Engineer: The target is the small component of a bacterial class III anaerobic ribonucleotide reductase: MAILRYSEYDIVLQEVPNEISLCFTITGCPLACEGCHSEHIWNPNFGQPLTLSLLEKLIEKYEGTISCVLFMGGEWDIDELLKFIAIAKEKNLKTALYTGLNIKQVARKYPQLLERLDYIKTGKWIPSLGGLDSKITNQHLLEIKTGKILNHFFWKE

The starting design is a 64-residue minibinder: NEKKRRELEEQLKMTKKLYREVERLIYKMRKIEGYPPDSPQVVVLLNIARMLVKEIRKLEKELQ

The predicted pose of the binder on its target:
Amino acid sequence: MAILRYSEYDIVLQEVPNEISLCFTITGCPLACEGCHSEHIWNPNFGQPLTLSLLEKLIEKYEGTISCVLFMGGEWDIDELLKFIAIAKEKNLKTALYTGLNIKQVARKYPQLLERLDYIKTGKWIPSLGGLDSKITNQHLLEIKTGKILNHFFWKE
Amino acid sequence: NEKKRRELEEQLKMTKKLYREVERLIYKMRKIEGYPPDSPQVVVLLNIARMLVKEIRKLEKELQ
């Protein structure tokens, strides 16, 4: 049985605009992203097991404080990720995923994510194009229910 | 009516400004001063941020 692992969790406010997110940094991403400097992101043996019990405990700890659960990675074990998403939804929290896959790959490989997530950030890291704060990026933060692209929240005026 | 709309827009603007200030303080405590996310001081600020986000959403709905 595969177990998703995470290197850290935190409460973050910027990664999903207007959400206060319990964020897990999932280890073991199979995508070899150019510019990835940290072994814990791509090493599947690094980090701690992410369990249903741990997720429930953290949601309870921050009850009334958080509005969203954000997974940075994890779709490569879709069956486990969907269980975590279901728990967050049961607790009336929004759900979000950061993935290196583009939207066509998500729709083809993991259509369940588009049915069940509230937000998804797609696009592999390409250093010359930058991240969500870049107007030329290949990355998009999508509010799935509305189809709106939310990248403008990351731009400086 | 127009007066009510302007009052809501100003309230929204001020609420967003407050949210950004609270967010900045949380970042400082978490990432610069090293407070854990479950420390009482951080949790108080997180709860304030949560309340401000709820107010922002309420105001945005009233303005739509």
């Amino acid at each position: 049985m595969a177990i998703l692992r995470y290197s850290e969790y935190d409460i973050v406010l910027q990664e999903v605009p207007n959400e206060i997110s319990l964020c897990f940094t999932i280890t073991g991403c199979p995508l070899a992203c150019e510019g990835c400097h940290s072994e814990h992101i791509w090493n599947p043996n690094f980090g701690q097991p992410l369990t249903l019990s741990l997720l429930e405990k953290l949601i309870e700890k921050y009850e009334g404080t958080i509005s969203c659960v954000l997974f940075m990675g994890g779709e490569w074990d879709i069956d486990e990720l969907l269980k975590f998403i279901a728990i967050a939804k049961e607790k009336n929290l929004k759900t979000a995923l950061y993935t290196g896959l583009n939207i066509k790959q998500v729709a083809r490989k993991y259509p369940q994510l588009l049915e069940r997530l509230d937000y998804i950030k797609t696009g592999k890291w390409i250093p010359s194009l930058g991240g969500l704060d870049s107007k030329i990026t290949n990355q998009h933060l999508l509010e799935i229910k509305t189809g709106k692209i939310l990248n403008h929240f990351f731009w400086k005026e | 009516n127009e007066k009510k709309r302007r009052e809501l827009e100003e309230q929204l603007k001020m609420t967003k400004k407050l949210y950004r200030e609270v967010e900045r303080l949380i970042y400082k405590m978490r990432k610069i001063e090293g407070y854990p996310p479950d420390s009482p001081q951080v949790v108080v600020l997180l709860n304030i941020a949560r309340m401000l986000v709820k107010e922002i959403r309420k105001l945005e709905k009233e303005l739509q």

Where does it sit?

Analyst: Two binder helices and their connecting loop cover a site with the target's Ile11, Leu13 and Ile20 as its hydrophobic center. On the first helix, Tyr19, Glu23 and Ile26 lie against target Leu13, while Arg30 and Lys31 form salt bridges with target Asp10. In the loop, Asp38 pairs with target Lys61. The second helix meets target Ile11, Asn18, Glu19, Ile20, Thr65 and Ser67. All structures and binding outcomes here are computer predictions, not measurements.

Engineer: What does Arg50Phe do on the second helix?

Analyst: It gives a large predicted loss, so the starting design remains the baseline. Arginine rests against target Ile20, Thr65 and Ser67, whereas phenylalanine shifts to Gly64, Thr65 and Ile66. A rigid ring may fit these target loops less well than a flexible chain.

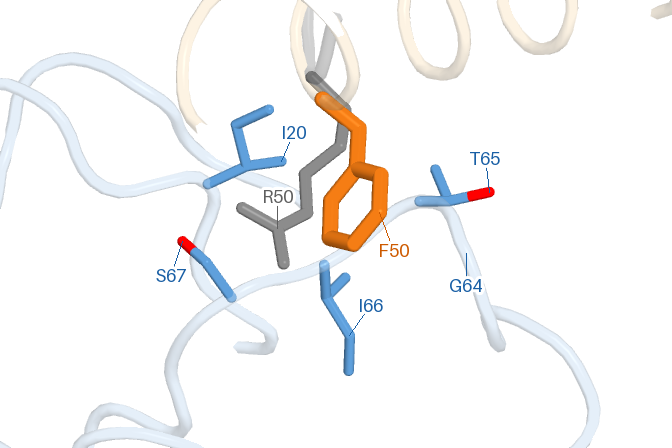
Arg50Phe, with the old side chain gray, the new one orange, and target Ile20 and Gly64 through Ser67 blue. These views use one predicted model apiece and draw its polar contacts as dashes; only those that persist from model to model count as bonds in the text.

Engineer: And Pro37Leu, in the binder's loop?

Analyst: Predicted affinity rises, and this becomes the baseline. Proline only grazes the target, while leucine settles against Asp10 and Ile11 on a target strand. The added packing seems to outweigh losses elsewhere, including the hydrogen bond from binder Glu23 to target Gln14.

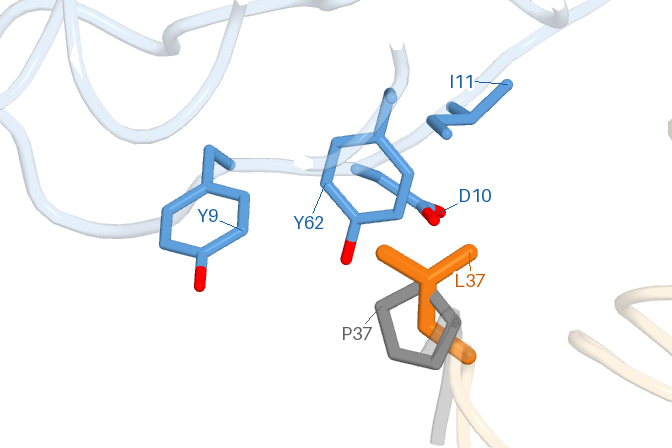
Pro37Leu beside target Tyr9, Asp10, Ile11 and Tyr62.

Engineer: How does Arg50Met fare?

Analyst: Predicted affinity is about the same, and arginine stays. In this baseline, arginine also hydrogen-bonds to the backbone of target Thr65 and Ile66. Methionine gives up those bonds but still touches target Ile20 and Ser67, suggesting that a long, flexible chain matters more here than charge.

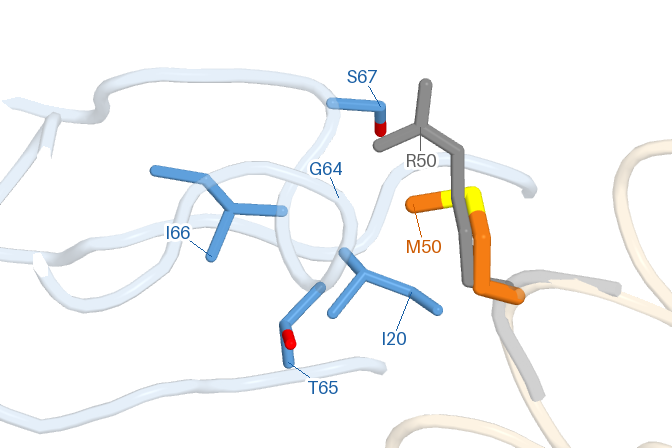
Arg50Met with target Ile20 and Gly64 through Ser67.

Engineer: What about Leu37Ala?

Analyst: It is expected to hurt, so leucine stays. Like proline, alanine hardly reaches target Asp10 and Ile11. The loop apparently needs a side chain large enough to span the gap to that strand.

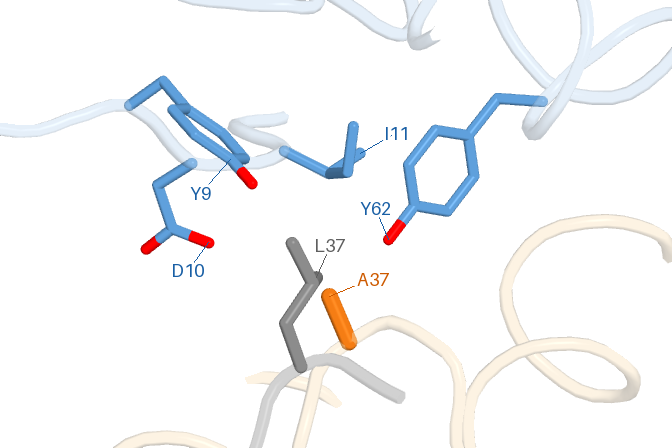
Leu37Ala near target Asp10, Ile11 and Tyr62.

Engineer: What happens with Leu37Pro + Ala49Met + Val53Ile + Glu62Ala?

Analyst: Predicted affinity falls sharply, and the baseline holds. On the second helix, Met49 gains packing against target Leu13 and Ile20, Ile53 also reaches Ile20, and position 62 stays out of steady contact. However, binder Pro37 loses target Asp10, and binder Tyr19 leaves target Leu13. Restoring proline probably contributes, but this design cannot apportion the loss.

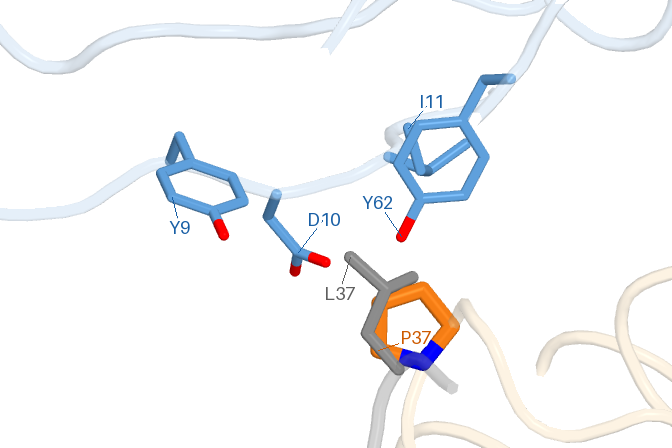
Leu37Pro with target Tyr9, Asp10, Ile11 and Tyr62.

Engineer: And Tyr27Phe + Lys31Ser + Arg50Phe + Arg57Gln?

Analyst: The predicted effect is negative, so none is kept. Binder Ser31 loses the salt bridge to target Asp10, and binder Gln57 loses the links to target Asn18 and Glu19. Phe50 again moves off target Ile20 and Ser67, while either ring at position 27 only brushes target Gln14. Several of these changes could be responsible.

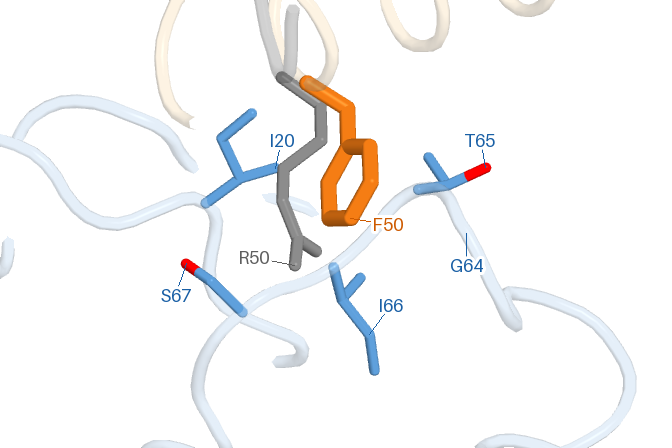
Arg50Phe beside target Ile20 and Gly64 through Ser67.

Engineer: On the first helix, what does Glu23Phe do?

Analyst: It brings a predicted loss, and glutamate stays. Both side chains lie against target Leu13 and Gln14, so their contacts do not explain the difference. Possibly a polar group is better suited to the neighborhood of the glutamine's amide.

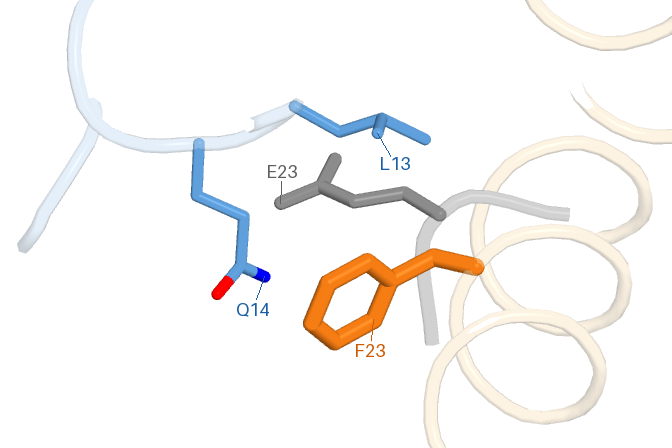
Glu23Phe beside target Leu13 and Gln14.

Engineer: And Glu23Leu?

Analyst: Predicted affinity falls steeply, leaving the baseline as it is. Leucine keeps target Leu13 but loses Gln14, and binder Tyr19 also slips off Leu13. Taken with phenylalanine, this suggests that position 23 is a poor place for a hydrophobic side chain, despite the target leucine next to it.

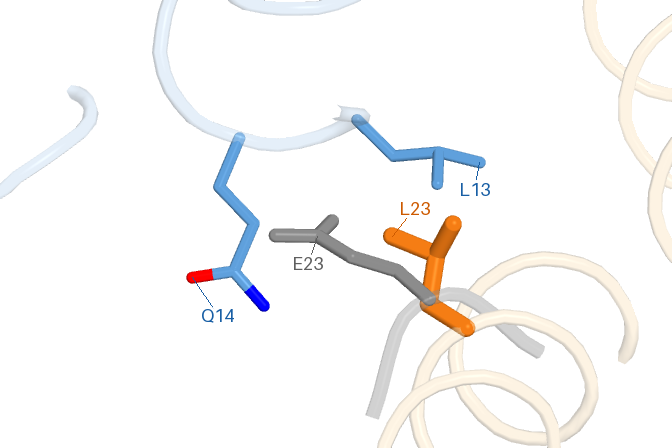
Glu23Leu with target Leu13 and Gln14.

Engineer: What about Arg30Tyr, further along that helix?

Analyst: It is expected to hurt badly and is not kept. Arginine forms a salt bridge with target Asp10, which neutral tyrosine cannot replace. That may be the cause, but this design has no reliable predicted placement on the target, so its contacts are unknown.

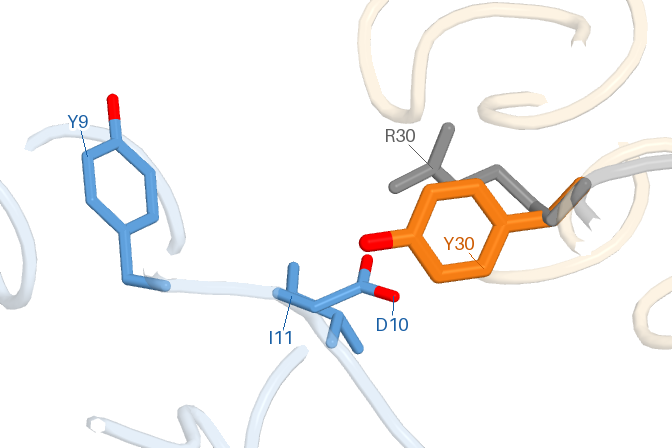
Arg30Tyr overlaid on the baseline's pose, with target Tyr9, Asp10 and Ile11.

Engineer: How does Tyr27Asn + Arg30Lys + Leu46Ile + Arg50His come out?

Analyst: As a large predicted loss, so the baseline stands. Binder Lys30 keeps the bridge to target Asp10, Ile46 touches target Ile11 and Thr65, and His50 bonds to the target backbone at Gly64 and Thr65. But Asn27 has no stable contact, His50 misses target Ser67, and binder Lys31 loses its own bridge to Asp10. With so much retained, the contacts do not readily explain the size of the drop.

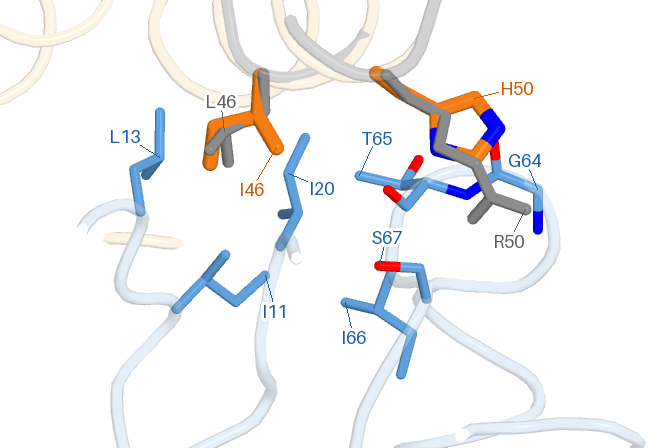
Arg50His + Leu46Ile among target Ile11, Leu13, Ile20 and Gly64 through Ser67.

Engineer: What does Glu23Asp do?

Analyst: It gives a predicted gain and joins Leu37 in the baseline. Aspartate keeps the packing against target Leu13 and Gln14 and restores a hydrogen bond to Gln14. Binder Tyr19 gains a bond to the Leu13 backbone, and binder Leu37 extends to target Tyr9 and Tyr62. The shorter acid may hold its polar partner while letting the helix seat better.

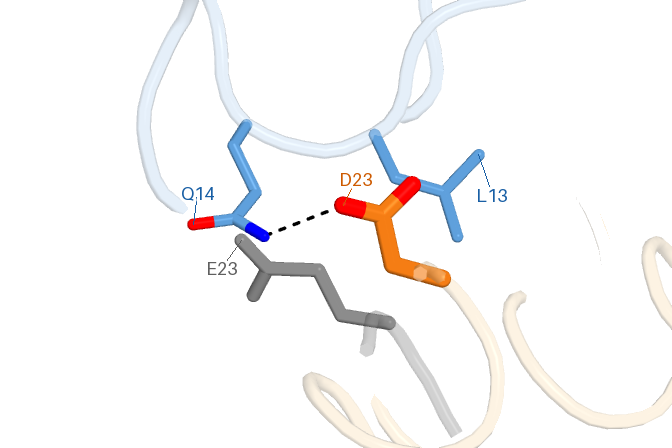
Glu23Asp next to target Leu13 and Gln14.

Engineer: And Glu60Met, near the end of the second helix?

Analyst: The predicted effect is neutral, so glutamate stays. A hydrogen bond to target Asn18 gives way to nonpolar contact with target Phe153, apparently an even trade.

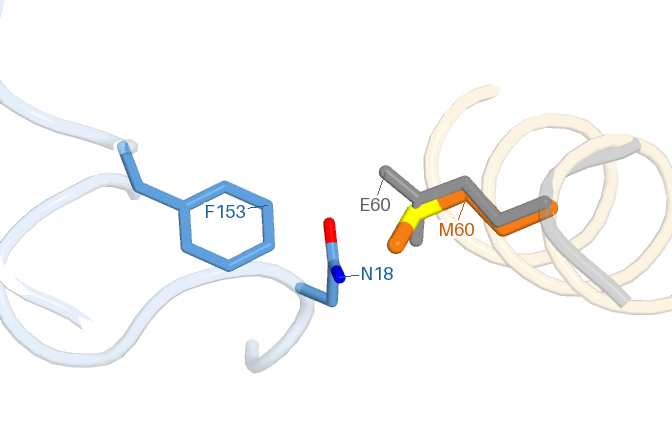
Glu60Met with target Asn18 and Phe153.

Engineer: What about Val53Ile alone?

Analyst: Predicted affinity is essentially unchanged, and valine stays. Valine already touches target Asn18 and Ile20, and isoleucine adds Glu19, while binder Asn47 loses its hydrogen bond to target Thr65. There seems to be room for the extra carbon, but no net benefit.

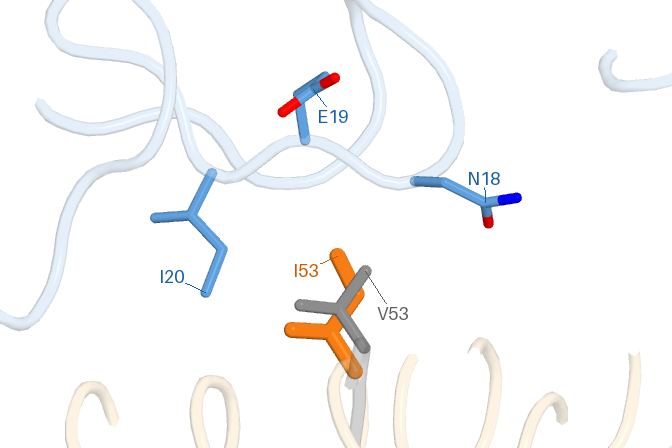
Val53Ile beside target Asn18, Glu19 and Ile20.

Engineer: In the loop, how does Asp38Ile fare?

Analyst: Predicted affinity falls, so aspartate stays. Isoleucine still lies against target Lys61 but cannot form the salt bridge, and binder Asp23 loses its packing against target Gln14. Charge pairing probably supplies something here that contact alone does not.

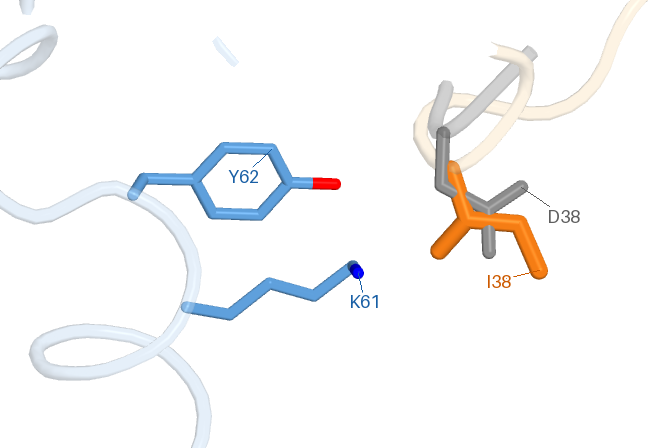
Asp38Ile near target Lys61 and Tyr62.

Engineer: And Arg57Gln by itself?

Analyst: Little change is predicted, and the baseline keeps arginine. Glutamine retains the bond to the backbone of target Asn18 and packs against that residue, but loses the bridge to target Glu19 and a bond to Ser67. This salt bridge looks more dispensable than the one to target Lys61.

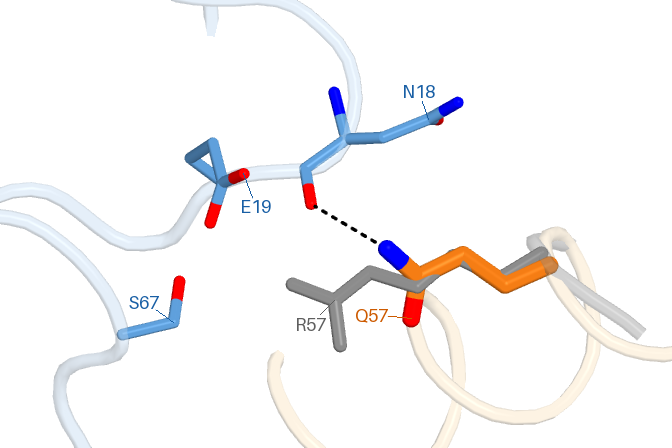
Arg57Gln with target Asn18, Glu19 and Ser67.

Engineer: What happens with Lys16Arg + Arg30Lys + Leu37Tyr + Val43Met?

Analyst: The set is expected to help, and all four enter the baseline. Binder Tyr37 keeps leucine's packing against target Asp10, Ile11 and Tyr62, loses Tyr9, and adds hydrogen bonds to Asp10 and the Ile11 backbone. On the second helix, Met43 reaches target Tyr62, where valine has no steady contact. On the first, Arg16 only skims target Phe153, and Lys30 lacks arginine's bridge to Asp10. Tyr37 and Met43 are plausible contributors, but this design isolates neither.

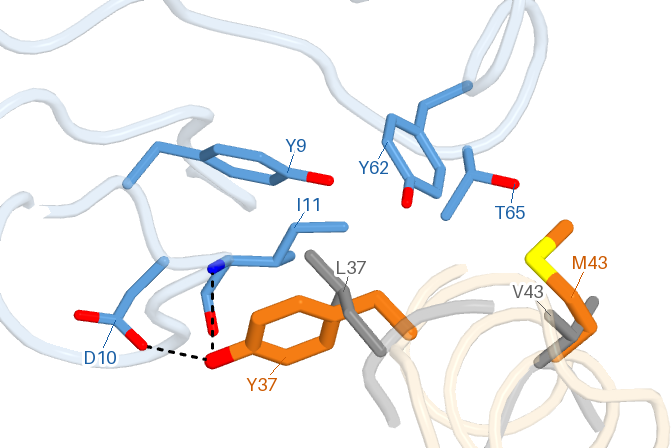
Leu37Tyr + Val43Met among target Tyr9, Asp10, Ile11, Tyr62 and Thr65.

Engineer: And Glu9Arg + Tyr19Trp + Tyr37Leu + Arg50Phe?

Analyst: The predicted effect is strongly negative, and none is kept. Binder position 9 has no stable contact either way. Trp19 gains target Ile20 but loses the bond to the Leu13 backbone, Leu37 lacks tyrosine's bonds to target Asp10 and Ile11, and Phe50 loses the bond to target Gly64. Trading hydrogen bonds for nonpolar contact may be costly, though Arg50Phe alone already gives a large predicted loss in the starting design.

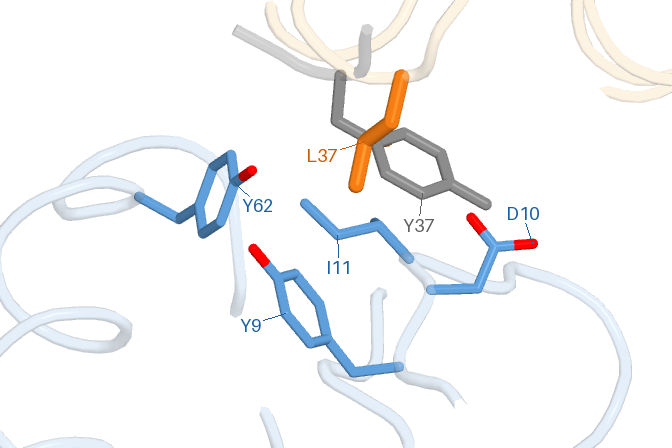
Tyr37Leu beside target Tyr9, Asp10, Ile11 and Tyr62.

Engineer: What does Tyr37Phe do?

Analyst: It gives a predicted loss, so tyrosine stays. Phenylalanine lies against target Tyr9, Ile11 and Tyr62 but cannot hydrogen-bond to Asp10 or the Ile11 backbone. Because the substitution removes only the hydroxyl, it supports a role for those bonds beyond the ring's bulk.

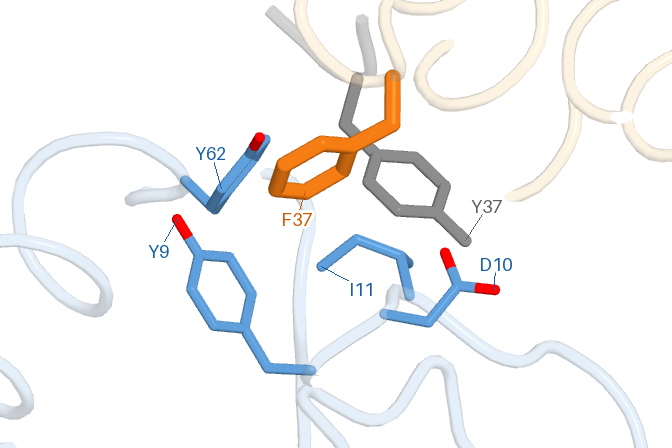
Tyr37Phe with target Tyr9, Asp10, Ile11 and Tyr62.

Engineer: Which design is best overall?

Analyst: The one carrying Lys16Arg + Glu23Asp + Arg30Lys + Pro37Tyr + Val43Met, with a large predicted gain over the start and a confidently modelled interface. Its sequence is: NEKKRRELEEQLKMTRKLYREVDRLIYKMKKIEGYPYDSPQVMVLLNIARMLVKEIRKLEKELQ

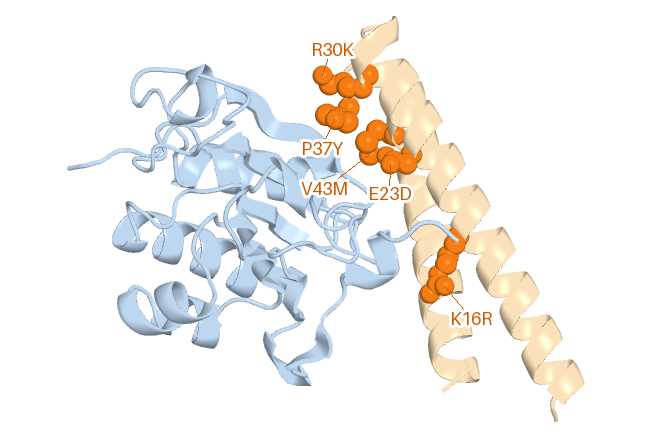
The whole final complex, with the target pale blue, the binder pale orange and side chains that differ from the start as orange spheres.

Engineer: So what does this target want from a binder?

Analyst: The predictions favor packing paired with well-placed polar groups. At binder position 37, they favor tyrosine, large enough to reach target Ile11 and Tyr62 and able to hydrogen-bond to the strand at Asp10 and Ile11. They favor aspartate at 23, facing target Gln14, and at 38, facing target Lys61, along with a long, flexible arginine or methionine at 50.

Binder Tyr19, Ile26 and Ala49 cover target Leu13, Leu46 covers target Ile11, Met43 meets target Tyr62, and Lys31 pairs with target Glu8 and Asp10, though none is varied alone. Binder positions 53, 57 and 60 tolerate the single substitutions tried. The predictions argue against proline or alanine at 37 or removing its hydroxyl, hydrophobic replacements at 23 or 38, tyrosine at 30 and phenylalanine at 50.